Biochemist: The target is bacterial small ribosomal subunit protein uS15: MLDKKKKQQLIQKFKTHANDTGSPEIQIAILTEEIKELTEHLKGHKKDYSSRRGLIRKVSLRKRLLRYLEKENLESFDTIVKRLKIKITKRKEIEDELEPLPTEREETESDKQTTEE

The starting minibinder is: DNDDYLDDLEDLGEKTGSKDLKKAVKDFVDYYKSDDYYKLADAKEDLFDEMKDYVKNGGNLDLIFKIIKILKALIDPDDDEEAMDFIDFILNQ

Predicted complex (target, then binder):
């Protein structure tokens, strides 16, 4: 659990407006610290499946918020990812269309499967 | 125990006969075991997307319900938006 003092410090550091209490940036910062604390907890309590489920939920929520922020404010997204040192899994939509690697064998497998019908 | 659930989940993925769904299940299981929570979040999203596609293509709902039952033990579907979105999708089929 994140204590009140650390939560307030994160709110002040990442707020986007003087009265900001719930922006994506603040929520991402809070979730990042909560994920860190839960990850450390689970190293010593690996059978705490309830906490493990909570960690999975928090990582998923942060990913959704980061995706939202990336669409709405790319500059803020880049800033918070760097400030919080968040690992981002690259997506085809972030780069231009997909890998143009000519892995024709995958399409050939599809043709073979279709032939077996 | 979670290891038994993961083995059962891989077996169910195989029984679907879907190459894409089988892969999504295996990726989820692999990242769940490795504690790579960033990739696990991606794999979870992909798993629900592939289950939707499997159902849309006339897939076996009994297998999907068994997969959901196991996922309930591994993730918290009441607080997981992706799981809730999938349940809503199923109820509209």
């Amino acid at each position: 659990m994140l204590d009140k003092k650390k939560k307030q410090q994160l709110i002040q550091k990442f707020k986007t407006h003087a009265n900001d209490t719930g922006s994506p940036e603040i929520q991402i910062a809070i979730l990042t610290e909560e994920i860190k604390e839960l990850t450390e907890h689970l190293k010593g309590h690996k059978k705490d499946y309830s906490s493990r489920r909570g960690l999975i939920r928090k990582v998923s929520l942060r990913k959704r918020l980061l995706r939202y922020l990336e669409k709405e404010n790319l500059e803020s997204f880049d800033t918070i990812v760097k400030r919080l040192k968040i690992k981002i899994t690259k997506r085809k939509e972030i780069e231009d269309e997909l890998e143009p690697l000519p892995t024709e064998r995958e399409e050939t497998e599809s043709d073979k499967q279709t032939t077996e019908e | 125990d979670n290891d038994d659930y993961l083995d059962d989940l891989e077996d169910l993925g195989e029984k679907t006969g879907s190459k894409d769904l089988k892969k999504a299940v295996k990726d989820f299981v692999d990242y769940y075991k490795s504690d790579d929570y960033y990739k696990l979040a991606d794999a979870k999203e992909d798993l629900f997307d592939e289950m939707k596609d499997y159902v849309k293509n006339g897939g076996n709902l009994d297998l999907i319900f068994k997969i959901i039952k196991i996922l309930k033990a591994l993730i918290d579907p009441d607080d997981d938006e992706e799981a809730m979105d999938f349940i809503d999708f199923i109820l509209n089929q």

Structural biologist: All structures and outcomes here come from computed predictions, not from measurements of binding.

Biochemist: The first trial changes the binder by K19R, L40R, E45N and D76A. What happens?

Structural biologist: The starting design has no reliable placement on the target, so the old contacts are unknown. This is a predicted loss. The variant cannot be placed either, leaving no structural explanation, and the start remains the current lead.

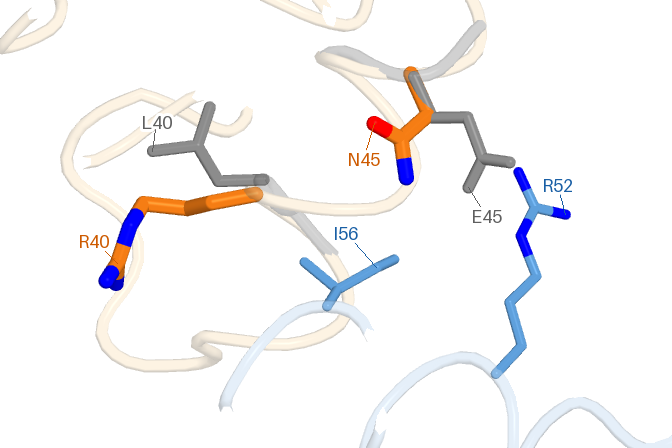
E45N and L40R near target R52 and I56, with old side chains gray, new ones orange and target residues blue. Throughout, dashed lines are the polar contacts of just the one model drawn; only those that persist from model to model count as bonds in the text.

Biochemist: What about E45K alone?

Structural biologist: With E45's partners still unknown, reversing its charge gives a predicted loss. No dependable pose emerges to say why.

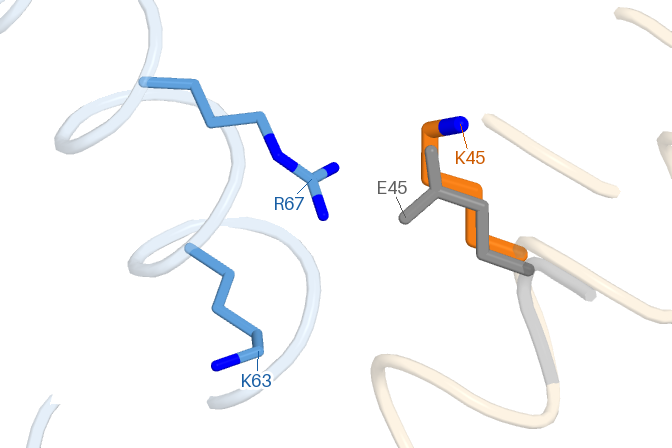
E45K with target K63 and R67.

Biochemist: And D1V, Y37R, D79L and E81D?

Structural biologist: These residues also lack assignable contacts. The trial brings a predicted loss, and the placement stays unresolved.

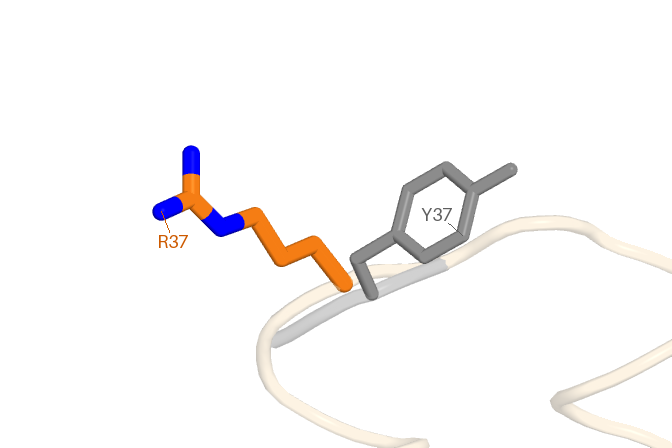
The binder's Y37R change.

Biochemist: What does Y38E do?

Structural biologist: Y38 sits in helix 3, with no known partner. The change yields a large predicted gain and becomes the current lead. The binder now has a defined pose, where E38 forms salt bridges with target R62 and K63. A carboxylate probably suits these neighboring positive charges much better than a neutral aromatic ring.

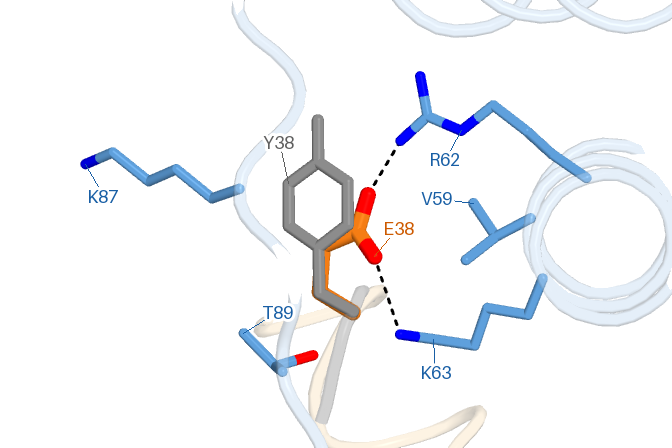
Y38E with target R62 and K63.

Biochemist: Building on that, how do A41L, K44R and D79N fare?

Structural biologist: In helix 3, A41 nestles against target V59, S60 and K63, and K44 hydrogen-bonds to target S60. Loop residue D79 grazes target R57. The result is a predicted loss. R44 has no stable partner, N79 brushes target R64, and both L41 and E38 lose target K63. Leucine may be too bulky here, though its effect is not isolated.

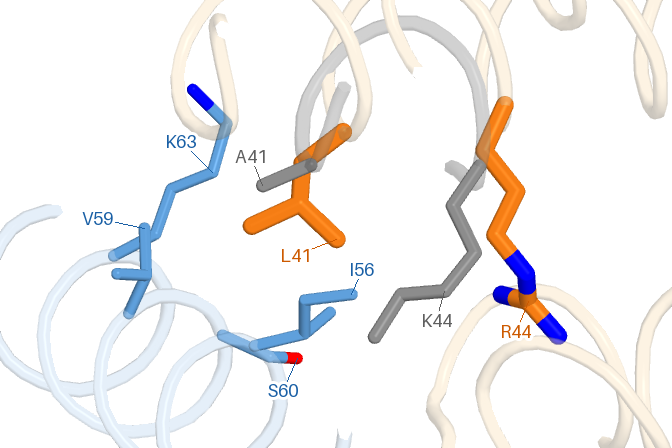
A41L and K44R with target V59, S60 and K63.

Biochemist: What about N2D, D46N and E81L?

Structural biologist: N2 in helix 1 rests on target Y49, while D46 in helix 3 and E81 in helix 5 pair with target R91 and R64, respectively. A predicted loss follows. Both salt bridges vanish, although L81 still touches target R64, and D2 only skims target Y49. Removing acids that face arginines is a plausible cause.

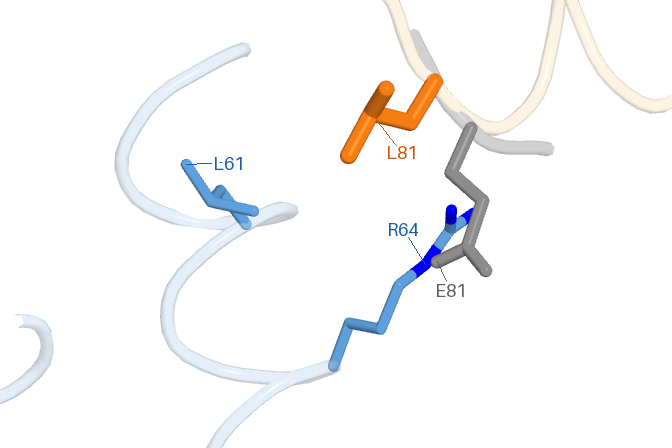
E81L with target L61 and R64.

Biochemist: And Y32K?

Structural biologist: Y32, in helix 2, lies against target R52 and I56, with a backbone hydrogen bond to that arginine. Replacing it causes a large predicted loss, and the binder no longer docks reliably. Lysine likely removes useful aromatic packing while bringing positive charge near the arginine.

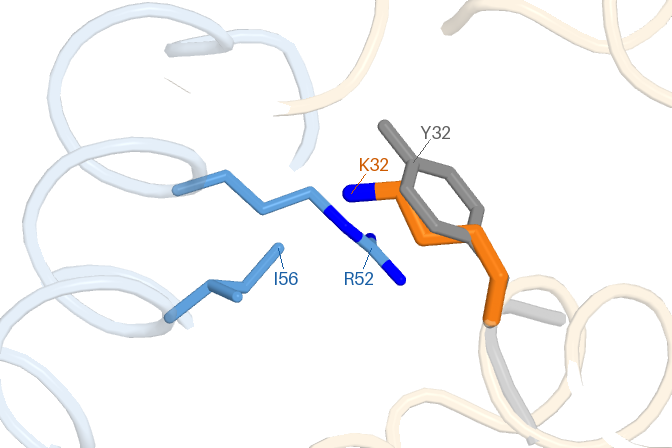
Y32K with target R52 and I56.

Biochemist: How does E38P do?

Structural biologist: E38 bridges to target R62 and K63, and this change is a predicted loss. Proline merely brushes target V59 and T89, and D46's salt bridge to target R91 also goes. Proline cannot pair with charges and may distort helix 3.

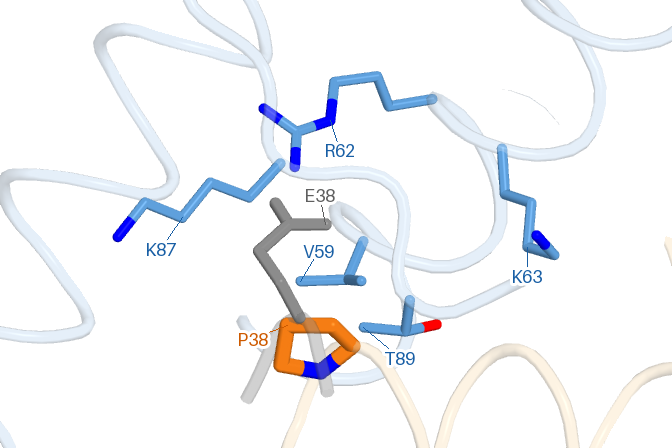
E38P with target V59, R62, K63 and T89.

Biochemist: What about D35E, E38D and E82Q together?

Structural biologist: Loop residue D35 pairs with target R52, E38 with target R62 and K63, and E82 in helix 5 grazes target S60. The prediction is essentially unchanged, so the current lead stays. E35 reaches target K46 as well as R52, D38 keeps only target K63, and Q82 has no lasting contact. Benefits and costs may cancel.

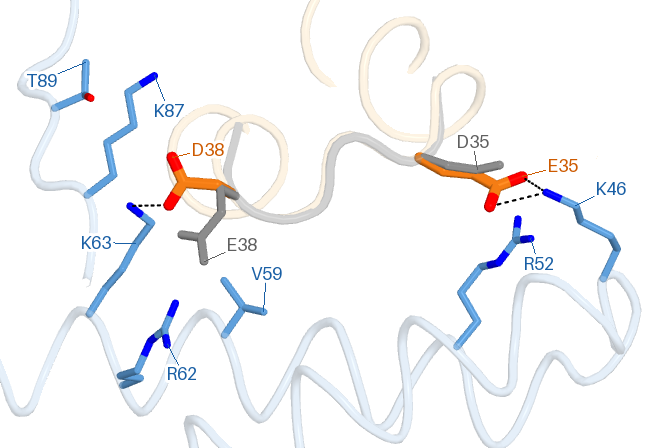
E38D and D35E with target K46, R52, R62 and K63.

Biochemist: And E38D by itself?

Structural biologist: Starting from the same bridges to target R62 and K63, it gives a predicted loss. This time aspartate keeps only target R62, so it seems too short to span both. That suggests D35E, E82Q or both compensate in the previous trial.

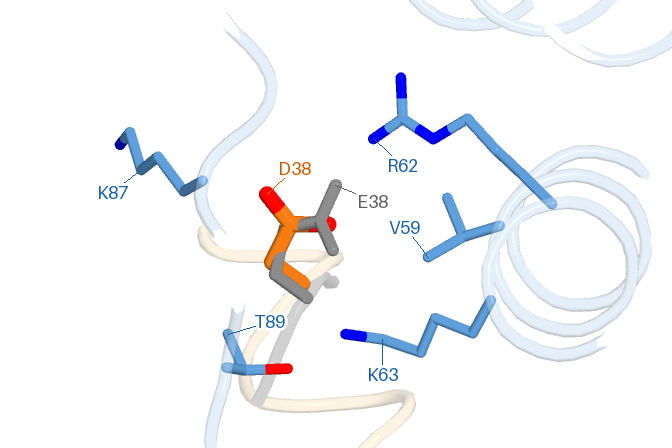
E38D with target R62 and K63.

Biochemist: What happens with L74Q?

Structural biologist: L74, in helix 4, makes only glancing contact with target R53 and I56. The predicted loss is large, with no trustworthy pose left. Such faint contacts don't explain it; perhaps leucine supports the binder's own fold.

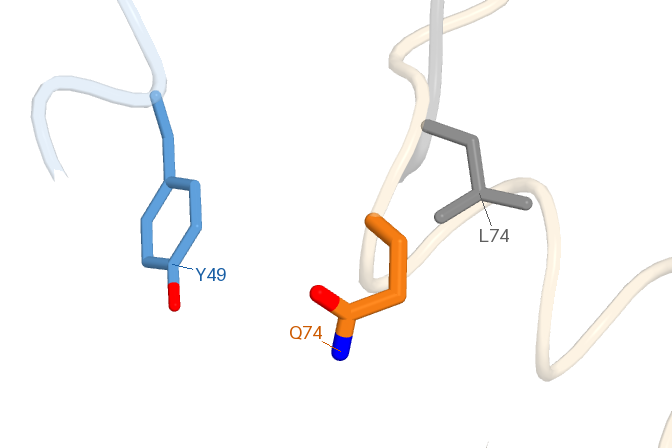
L74Q with target Y49.

Biochemist: How about D42P, D46E, L74R and I75V?

Structural biologist: D42 in helix 3 pairs with target K63, hydrogen-bonds to target T89 and touches target R91, which is D46's partner. L74 and loop residue I75 skim target R53 and I56. This trial produces a large predicted loss, and the placement becomes uncertain. Proline within the helix or another polar replacement for L74 could be responsible.

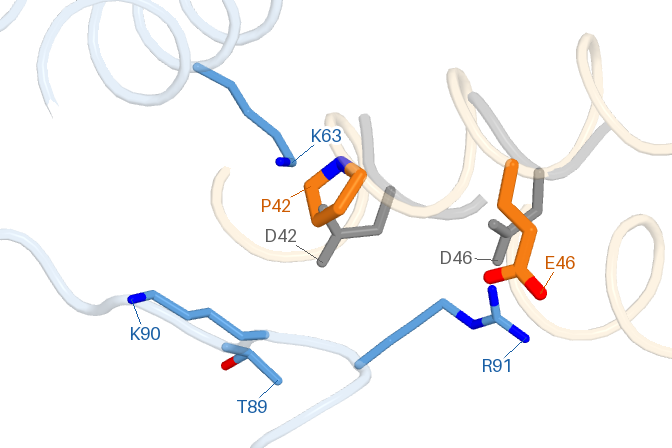
D42P and D46E with target K63, T89 and R91.

Biochemist: And K23E, E45K, D80A and E81D?

Structural biologist: K23 in helix 2 sits near the like charge of target R91. E45 and E81 pair with target R67 and R64, respectively, while loop residue D80 has no regular partner. Together the changes bring a large predicted loss and no credible pose. K45 may repel the target's arginines, but the other changes could contribute.

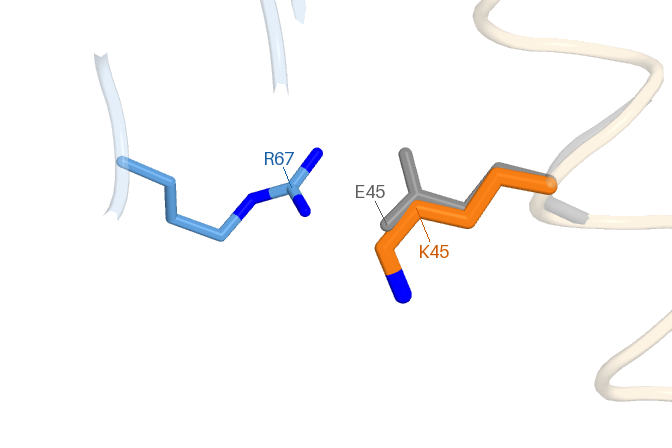
E45K with target R67.

Biochemist: What does E45D do?

Structural biologist: E45 reaches from helix 3 to target R67. Shortening it leaves the prediction about level, and the current lead stands. D45 gives up that salt bridge and leans on target R91, so negative charge here may matter more than the exact pairing.

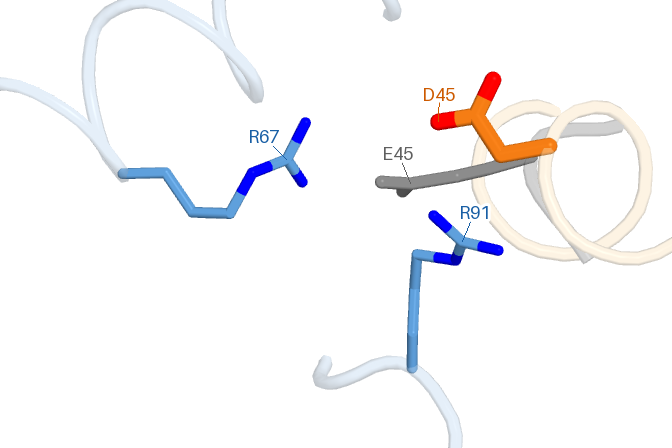
E45D with target R67 and R91.

Biochemist: What about A41G, K44R, A73E and I75V?

Structural biologist: A41 fits against target V59, S60 and K63, and K44 bonds to that serine. A73 in helix 4 grazes target R53, and I75 grazes target R53 and I56. A large predicted loss results, without a reliable pose. Glycine may weaken both packing and helix, though K44R and I75V also appear in earlier losses.

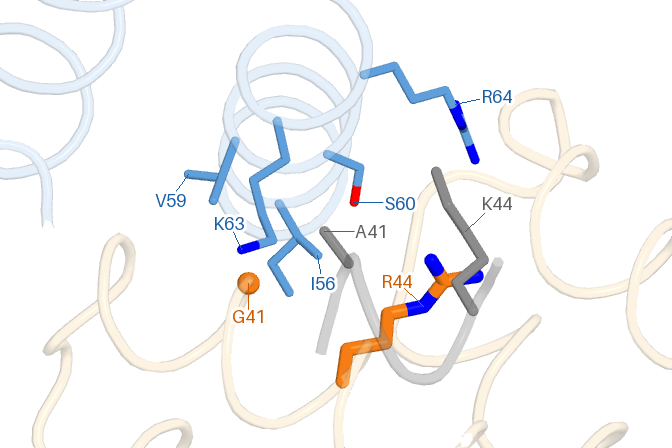
A41G and K44R with target V59, S60 and K63.

Biochemist: How do D20N, K39Y and D62S fare?

Structural biologist: These residues, in helices 2, 3 and 4, have no persistent target contacts. The trial is a predicted gain, and all three changes join Y38E in the current lead. Y39 settles against target T89 and E38 also touches target K87, while N20 and S62 remain unengaged. The new aromatic packing may help, but no trial separates the three.

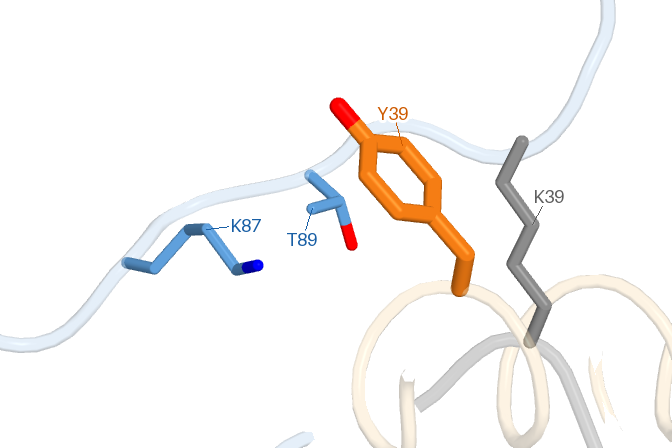
K39Y with target K87 and T89.

Biochemist: And N2I, D8E, D35E and E82D?

Structural biologist: N2 rests on target Y49, D8 in helix 1 has no stable partner, D35 pairs with target R52, and E82 now grazes target R64. This set earns a predicted gain and is carried forward. I2 keeps target Y49, E8 stays unengaged, and E35 adds a salt bridge to target K46. D82 and D85 now pair with target R64 in place of E81. The added charge pairing plausibly helps, though no single change can take the credit.

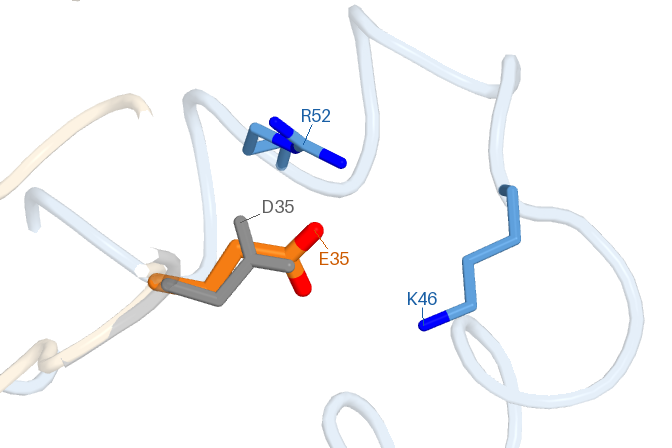
D35E with target K46 and R52.

Biochemist: Which design is best overall?

Structural biologist: The one carrying N2I, D8E, D20N, D35E, Y38E, K39Y, D62S and E82D, a large predicted gain over the start with a confidently modelled interface. Its sequence is: DIDDYLDELEDLGEKTGSKNLKKAVKDFVDYYKSEDYEYLADAKEDLFDEMKDYVKNGGNLSLIFKIIKILKALIDPDDDEDAMDFIDFILNQ

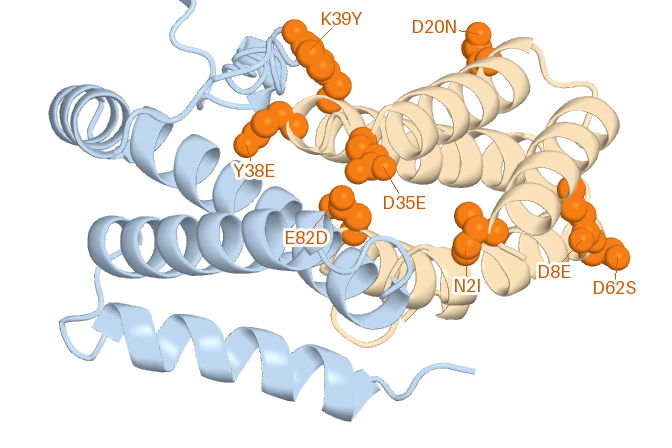
The final complex, with the target pale blue, the binder pale orange and side chains that differ from the start as orange spheres.

Biochemist: So what does this target want from a binder?

Structural biologist: The predictions favor an acidic helix 3 facing the target's basic side chains. The clearest case is glutamate at binder position 38, long enough to reach target R62 and K63. D42, E45, D46 and D49 extend that surface across target K63, R67, R91 and K92, with aspartate tolerated at 45. Elsewhere, E35 pairs with target K46 and R52, and D82 and D85 with target R64.

They also favor close packing among those charges: Y32 and Y37 on target R52 and I56, L40 on target I56, small A41 against target V59 and S60, and Y39 on target T89. K44 supplies a hydrogen bond to target S60.

They disfavor lysine at binder positions 32 or 45, tyrosine, proline or aspartate at 38, and a polar replacement for L74. Less certainly, since these changes come in groups, they argue against resizing A41, arginine at 44, proline at 42 and removing the acids at 46 and 81.